Designing a minibinder against HU-beta

The surface this binder covers is broad and largely hydrophobic. It runs from the target's N-terminal helices, across strands rich in phenylalanine, to its C-terminal helix. The target is the DNA-binding protein HU-beta from Betaproteobacteria, and the binder is a 70-residue miniprotein with three helices. All structures and binding outcomes here are computed, and none has been checked by experiment.

Target sequence: MNKTDLIDHVAAQTDMSKAAAGRAIDALIDGIKDALCDGGSVTLVGFGTFLVGKRSSRNGRNPRTGAAITIEGGKVAKFKPGKALKDALN

Starting binder: SNLERVLRRQNISPELRREALRAAPVVFRAPRPVMARIIRRHGVKAGGPGAEVDAPVVAEFLRFLAGESQ

Folding the sequences together gives this model.
Amino acid sequence: MNKTDLIDHVAAQTDMSKAAAGRAIDALIDGIKDALCDGGSVTLVGFGTFLVGKRSSRNGRNPRTGAAITIEGGKVAKFKPGKALKDALN
Amino acid sequence: SNLERVLRRQNISPELRREALRAAPVVFRAPRPVMARIIRRHGVKAGGPGAEVDAPVVAEFLRFLAGESQ
Repeated sequence: MNKTDLIDHVAAQTDMSKAAAGRAIDALIDGIKDALCDGGSVTLVGFGTFLVGKRSSRNGRNPRTGAAITIEGGKVAKFKPGKALKDALN
Repeated sequence: SNLERVLRRQNISPELRREALRAAPVVFRAPRPVMARIIRRHGVKAGGPGAEVDAPVVAEFLRFLAGESQ
């Protein structure tokens, strides 16, 4: 399945044009990206939840010099599968 | 709903927001096998308590939806 197949499927299932389905998919992608950038989450029933986790700062080494450095933590995008998707993984 | 709130923050027309909300159950149900393959490729166990998958899985799936994935 590719994006064209997904667009055709969405258009058929929702009775919208292929152009409208393409725009709807793009809006959903942008919505997820923006929510993650803002530290929020997006819950999609039957699929899972896109959310932001936090990585702690940690110590490391400069690979060129071997010098001690602090590797800063930050926000990390994460996904928690829902039950239907978990079942497909087993 | 959470998704409606997310889309209301977008700079999009009310019509596009309505279409996106109508499409969402289909958009995310159909590619469940694709997401499962992505998760397996990264070697993450999804069955454990509090199971979460990392940013590479998220990025790859969003690239697939955008038509940028192999």

Each trial makes one swap in the binder and is compared with the baseline, meaning the best design so far. Target residues are always labelled as such, and all others belong to the binder.

Trial 1 is E52R, and the bottom line is much poorer predicted binding. The loop glutamate lies against target K78 and K80, forming a salt bridge with the former. With arginine, the binder can no longer be placed reliably, so there are no new contacts to read. A positive charge among lysines may contribute, though that need not be the whole explanation.

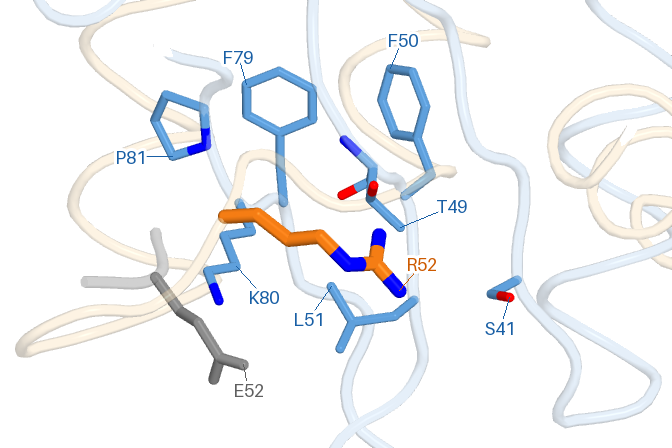
E52R laid onto the earlier design's pose, with the old side chain gray, the new one orange, and nearby target residues, including L51, F79 and K80, blue. Here and below, any dashes link polar atoms that lie close in one sampled model; the description keeps to bonds found in a majority of the models.

Given G47D, the trial 2 variant is expected to bind about as well as the baseline. This loop glycine has no lasting contact with the target, and aspartate only grazes target K86 and N90, probably too lightly for its charge to matter.

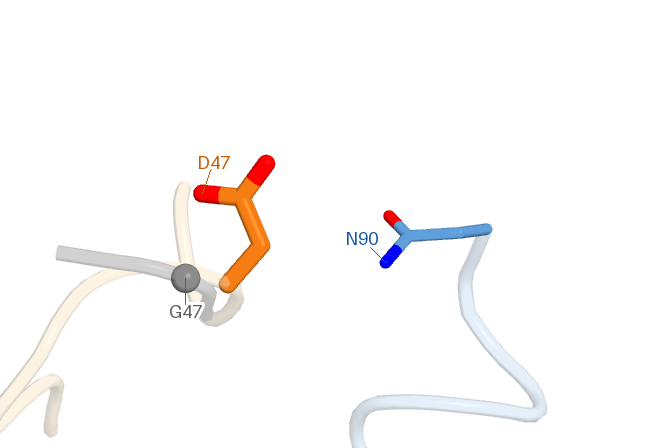
G47D beside target N90.

If trial 3's F61V is tested, it is predicted to come out behind the baseline. F61, in helix 3, rests against target F47 and F50, while valine reaches only the latter. R32 also loses touch with target F47. A small branched side chain apparently cannot replace a ring in this aromatic cluster.

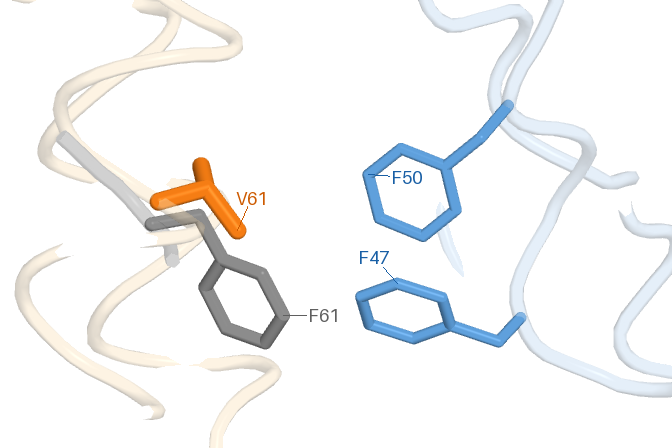
F61V with target F47 and F50.

The bottom line on G48E, trial 4, is that predicted binding is essentially unaffected. The loop glycine makes no steady contact, and glutamate merely brushes target K86 without forming a salt bridge.

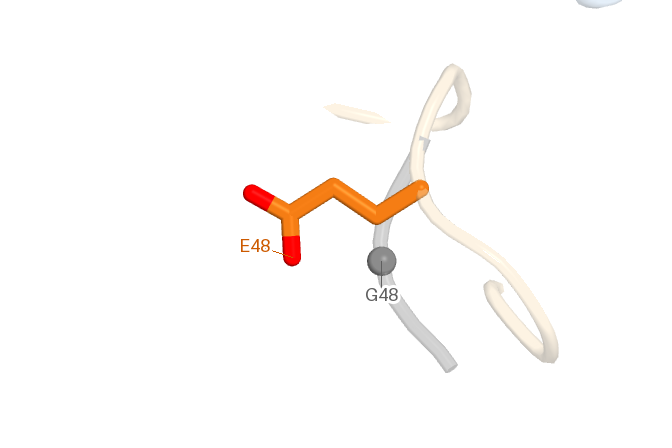
G48E, with no target residue close enough to draw.

With N11D, trial 5 is expected to match the baseline. Neither side chain engages the target from this loop after helix 1, which likely explains why the added charge makes little difference.

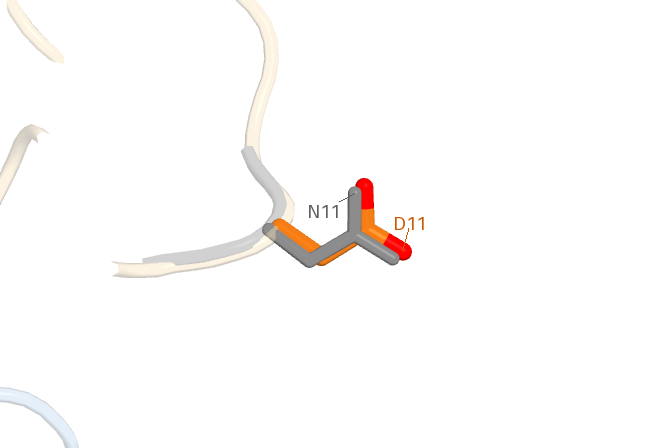
N11D, with no target residue within drawing range.

Trial 6, L16D, is predicted to finish level with the baseline. In helix 2, leucine leans on target R23 and A27, whereas aspartate forms a salt bridge with that arginine. L7 picks up the contact with target A27, so the gains may simply offset the lost packing.

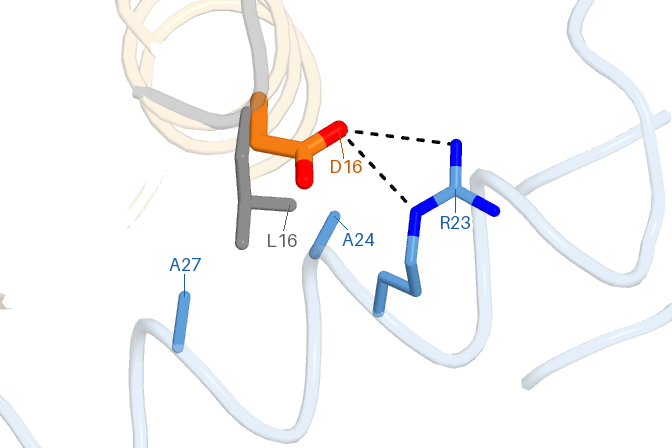
L16D with target R23, A24 and A27.

For L3V in trial 7, the computed verdict is about the same binding. The helix 1 leucine sits against target L28, and the shorter valine only skims target L28, V42, T43 and L44. Close packing from this position seems dispensable.

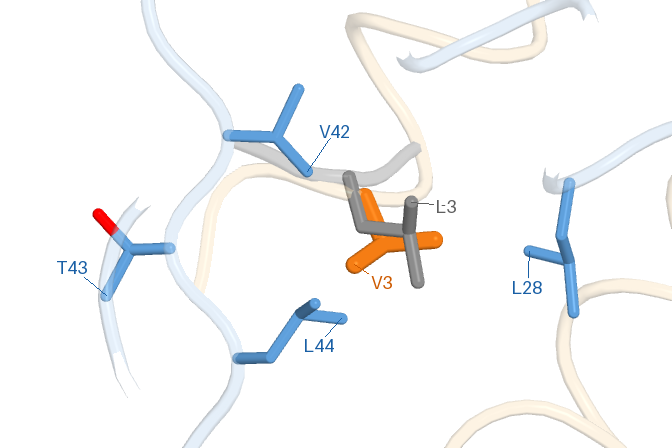
L3V with target L28, V42, T43 and L44.

Given A20V, trial 8 is expected to fall short of the baseline. Both residues meet target A24 and L28 from helix 2, so the extra bulk finds no new partner. Far away, the A66 backbone loses its hydrogen bond to target K3. Valine may crowd a snug spot, and it suits helices less well than alanine, but the local contacts do not settle the cause.

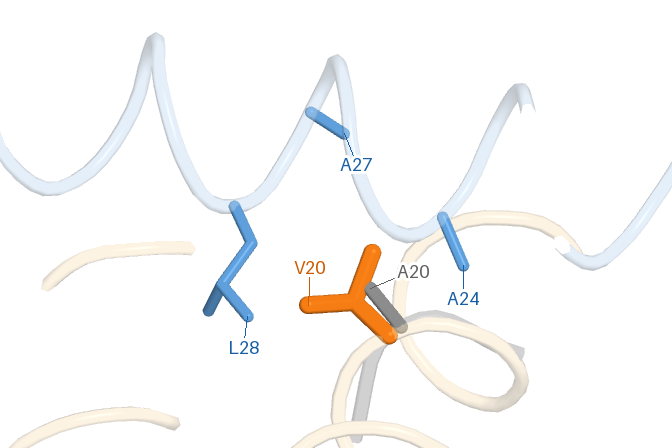
A20V with target A24, A27 and L28.

If R22K, trial 9, is tested, it is expected to come out even with the baseline. Lysine keeps this helix 2 position's hydrogen bond to the backbone of target T14 and adds packing against target T14 and M16. Either long, positively charged donor appears to serve.

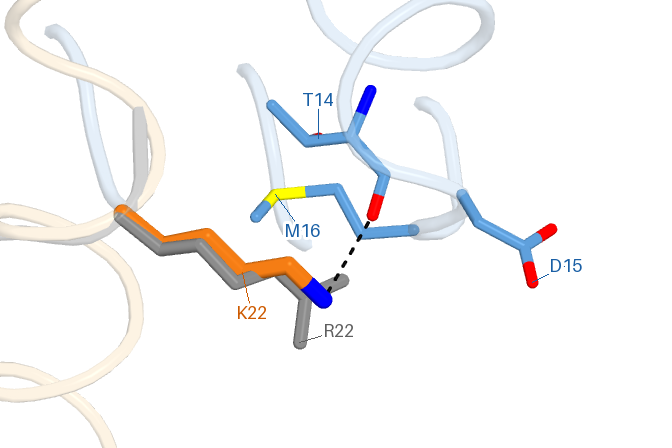
R22K with target T14, D15 and M16.

The bottom line on P31A, trial 10, is improved predicted binding. Proline lightly touches target M1 and L6, and alanine lightly touches target F47. Packing shifts nearby: V26 gains target T14, R32 trades target F47 for target A84, and V27 and F28 lose target V10 and L28, respectively. These exchanges show no obvious net gain. A plausible reading is that helix 2 settles better without proline, which lacks a backbone amide hydrogen. P31A is carried forward into the baseline.

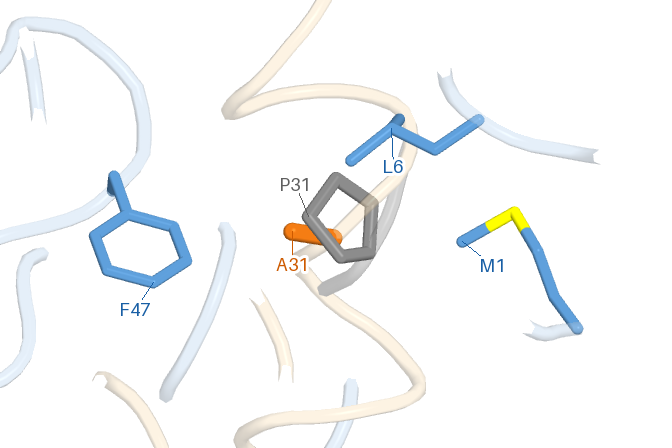
P31A with target M1, L6 and F47.

Trial 11 repeats L16D on this new baseline and is expected to equal it. Packing against target R23 and A27 again gives way to a salt bridge with the arginine, which E19 now pairs with too. Arginine offers both a nonpolar stem and a charged tip, which may be why either chemistry works. L16 stays.

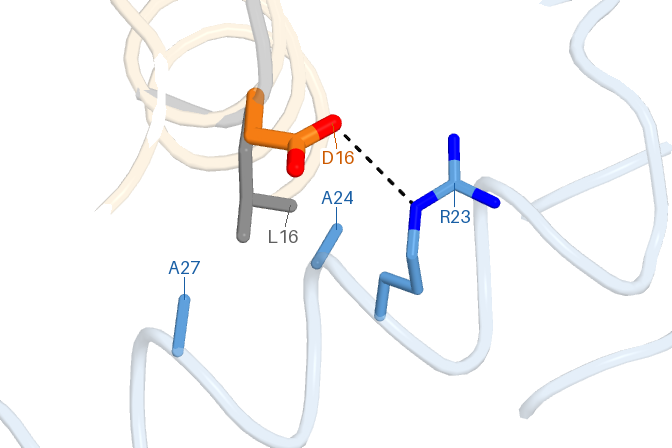
L16D in the P31A background, with target R23, A24 and A27.

Trial 12, E52K, is predicted to come out level with the baseline. Here the loop glutamate rests on target K78 without a salt bridge, and lysine just grazes target L51, K78 and F79. Charge reversal alone therefore cannot explain trial 1. There may be less to lose in this background, or lysine may fit where arginine does not, and these trials cannot separate the two.

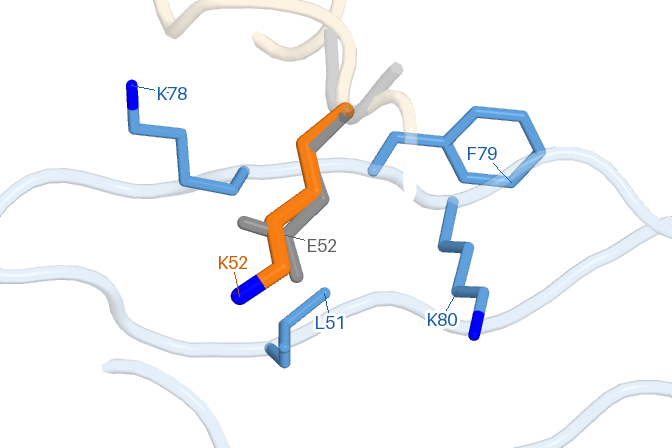
E52K with target L51, K78, F79 and K80.

For D54Q in trial 13, the upshot is no real change in modelled binding. The loop aspartate forms a salt bridge with target K78, while glutamine makes only glancing contact with target A77. That bridge seems to be worth little, as is common for ion pairs exposed to water.

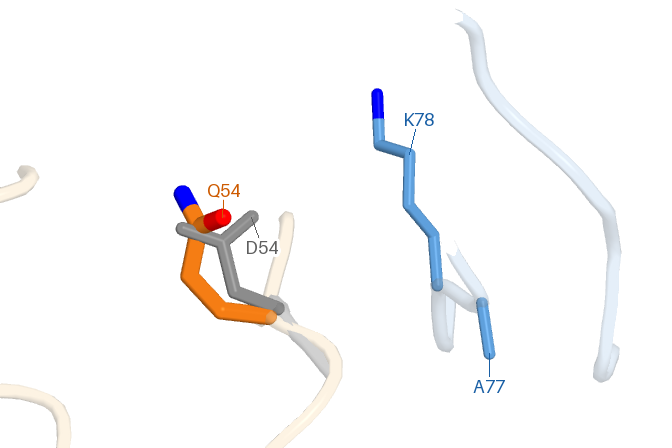
D54Q with target A77 and K78.

Given D54P, the trial 14 variant is expected to surpass the baseline. Like glutamine, proline gives up the salt bridge and hardly meets target A77, so removing the charge is unlikely to be the reason. Proline may instead stiffen the entry to helix 3, between V53 and A55, whose backbones hydrogen-bond to target F79 and A77. In addition, E52 regains its salt bridge with target K78, and the G48 backbone bonds to target K86. D54P joins P31A in the baseline.

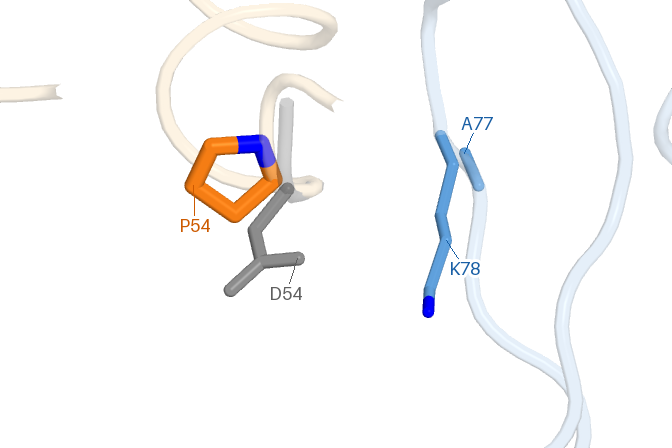
D54P with target A77 and K78.

If trial 15's F28I is tested, it is predicted to trail the baseline. From helix 2, phenylalanine spans target I32, L44 and F47. Isoleucine keeps the latter two and adds target G46, but no longer reaches target I32. The ring's length and shape seem to matter beyond its hydrophobicity.

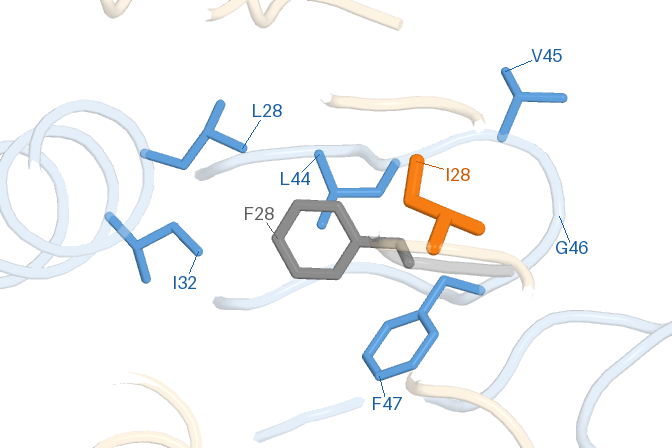
F28I among target residues including I32, L44, G46 and F47.

The bottom line on A31L, trial 16, is poorer predicted binding. Where alanine only brushes target F47, leucine presses against target L6 and F47. Elsewhere, Q10 loses target G31 and L62 loses target I32. Extra bulk on helix 2 may improve local packing at the expense of the wider fit, so alanine stays.

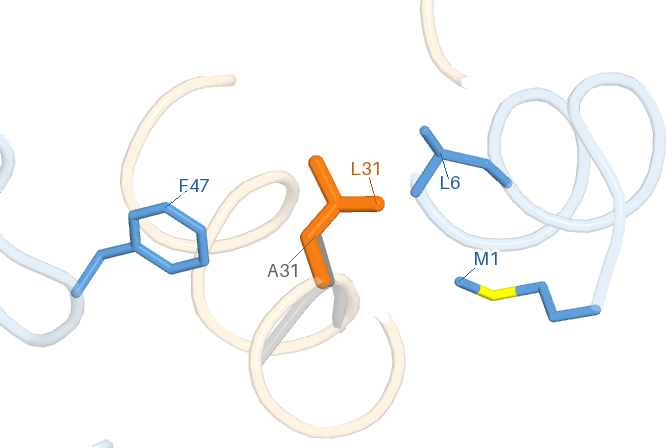
A31L with target M1, L6 and F47.

With R32E, trial 17 is expected to equal the baseline. In helix 2, arginine donates a hydrogen bond to the backbone of target G46 and lies along target A84 and L85. Glutamate loses the bond, keeps the packing and adds target F47. The side chain's nonpolar stem may count for more than its charge.

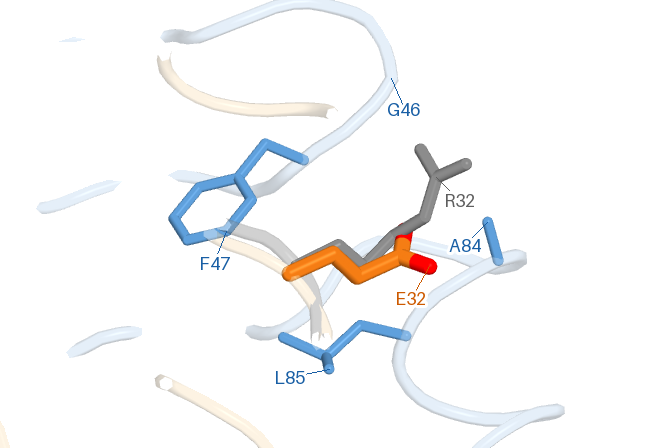
R32E with target G46, F47, A84 and L85.

Trial 18, A24L, is predicted to come out behind the baseline. The helix 2 alanine sits against target L28, and leucine extends to target L44 as well. Helix 1 contacts then rearrange: L3 gives up target L44 for target G31 and V42, while N2 and V6 lose target V42. The larger side chain probably competes for space that helix 1 already uses.

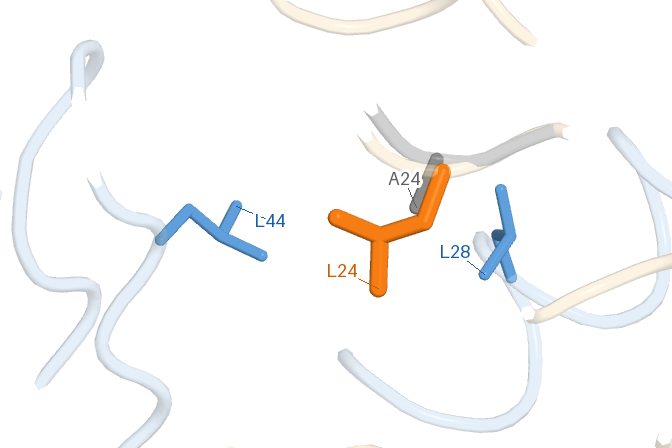
A24L with target L28 and L44.

The best design overall is the one from trial 14, carrying P31A and D54P. Its predicted binding is far better than that of the starting design, and its interface is modelled with confidence.

Final binder: SNLERVLRRQNISPELRREALRAAPVVFRAARPVMARIIRRHGVKAGGPGAEVPAPVVAEFLRFLAGESQ

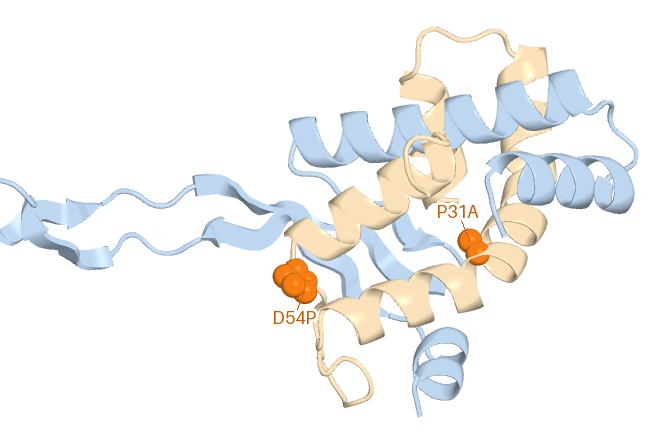
The whole final complex, with the target pale blue, the binder pale orange, and the changed side chains A31 and P54 as orange spheres.

For this target, the predictions favor a closely fitted hydrophobic face. They prefer aromatic rings at binder positions 28 and 61, the first reaching target I32, L44 and F47 and the second target F47 and F50. In the model, M35 also sits among the target's phenylalanines, V6, V27, L62 and L65 cover its N-terminal helices, and A36 and I39 meet target L89, although no trial probes these positions. At binder positions 20, 24 and 31, alanine is favored over every alternative tried.

The predictions also seem to reward a backbone suited to its role: alanine rather than proline within helix 2, and proline at position 54, where the flanking V53 and A55 pair with a target strand. Polar contacts are more forgiving, with positions 16, 22 and 32 accepting other side chains and added acids at 11, 47 and 48 bringing no predicted gain. Glutamate is a sound choice at 52, next to target K78 and K80. The swaps to avoid, on these predictions, are arginine at 52, smaller branched residues in place of F28 or F61, and extra bulk at 20, 24 or 31, even when it adds local contact.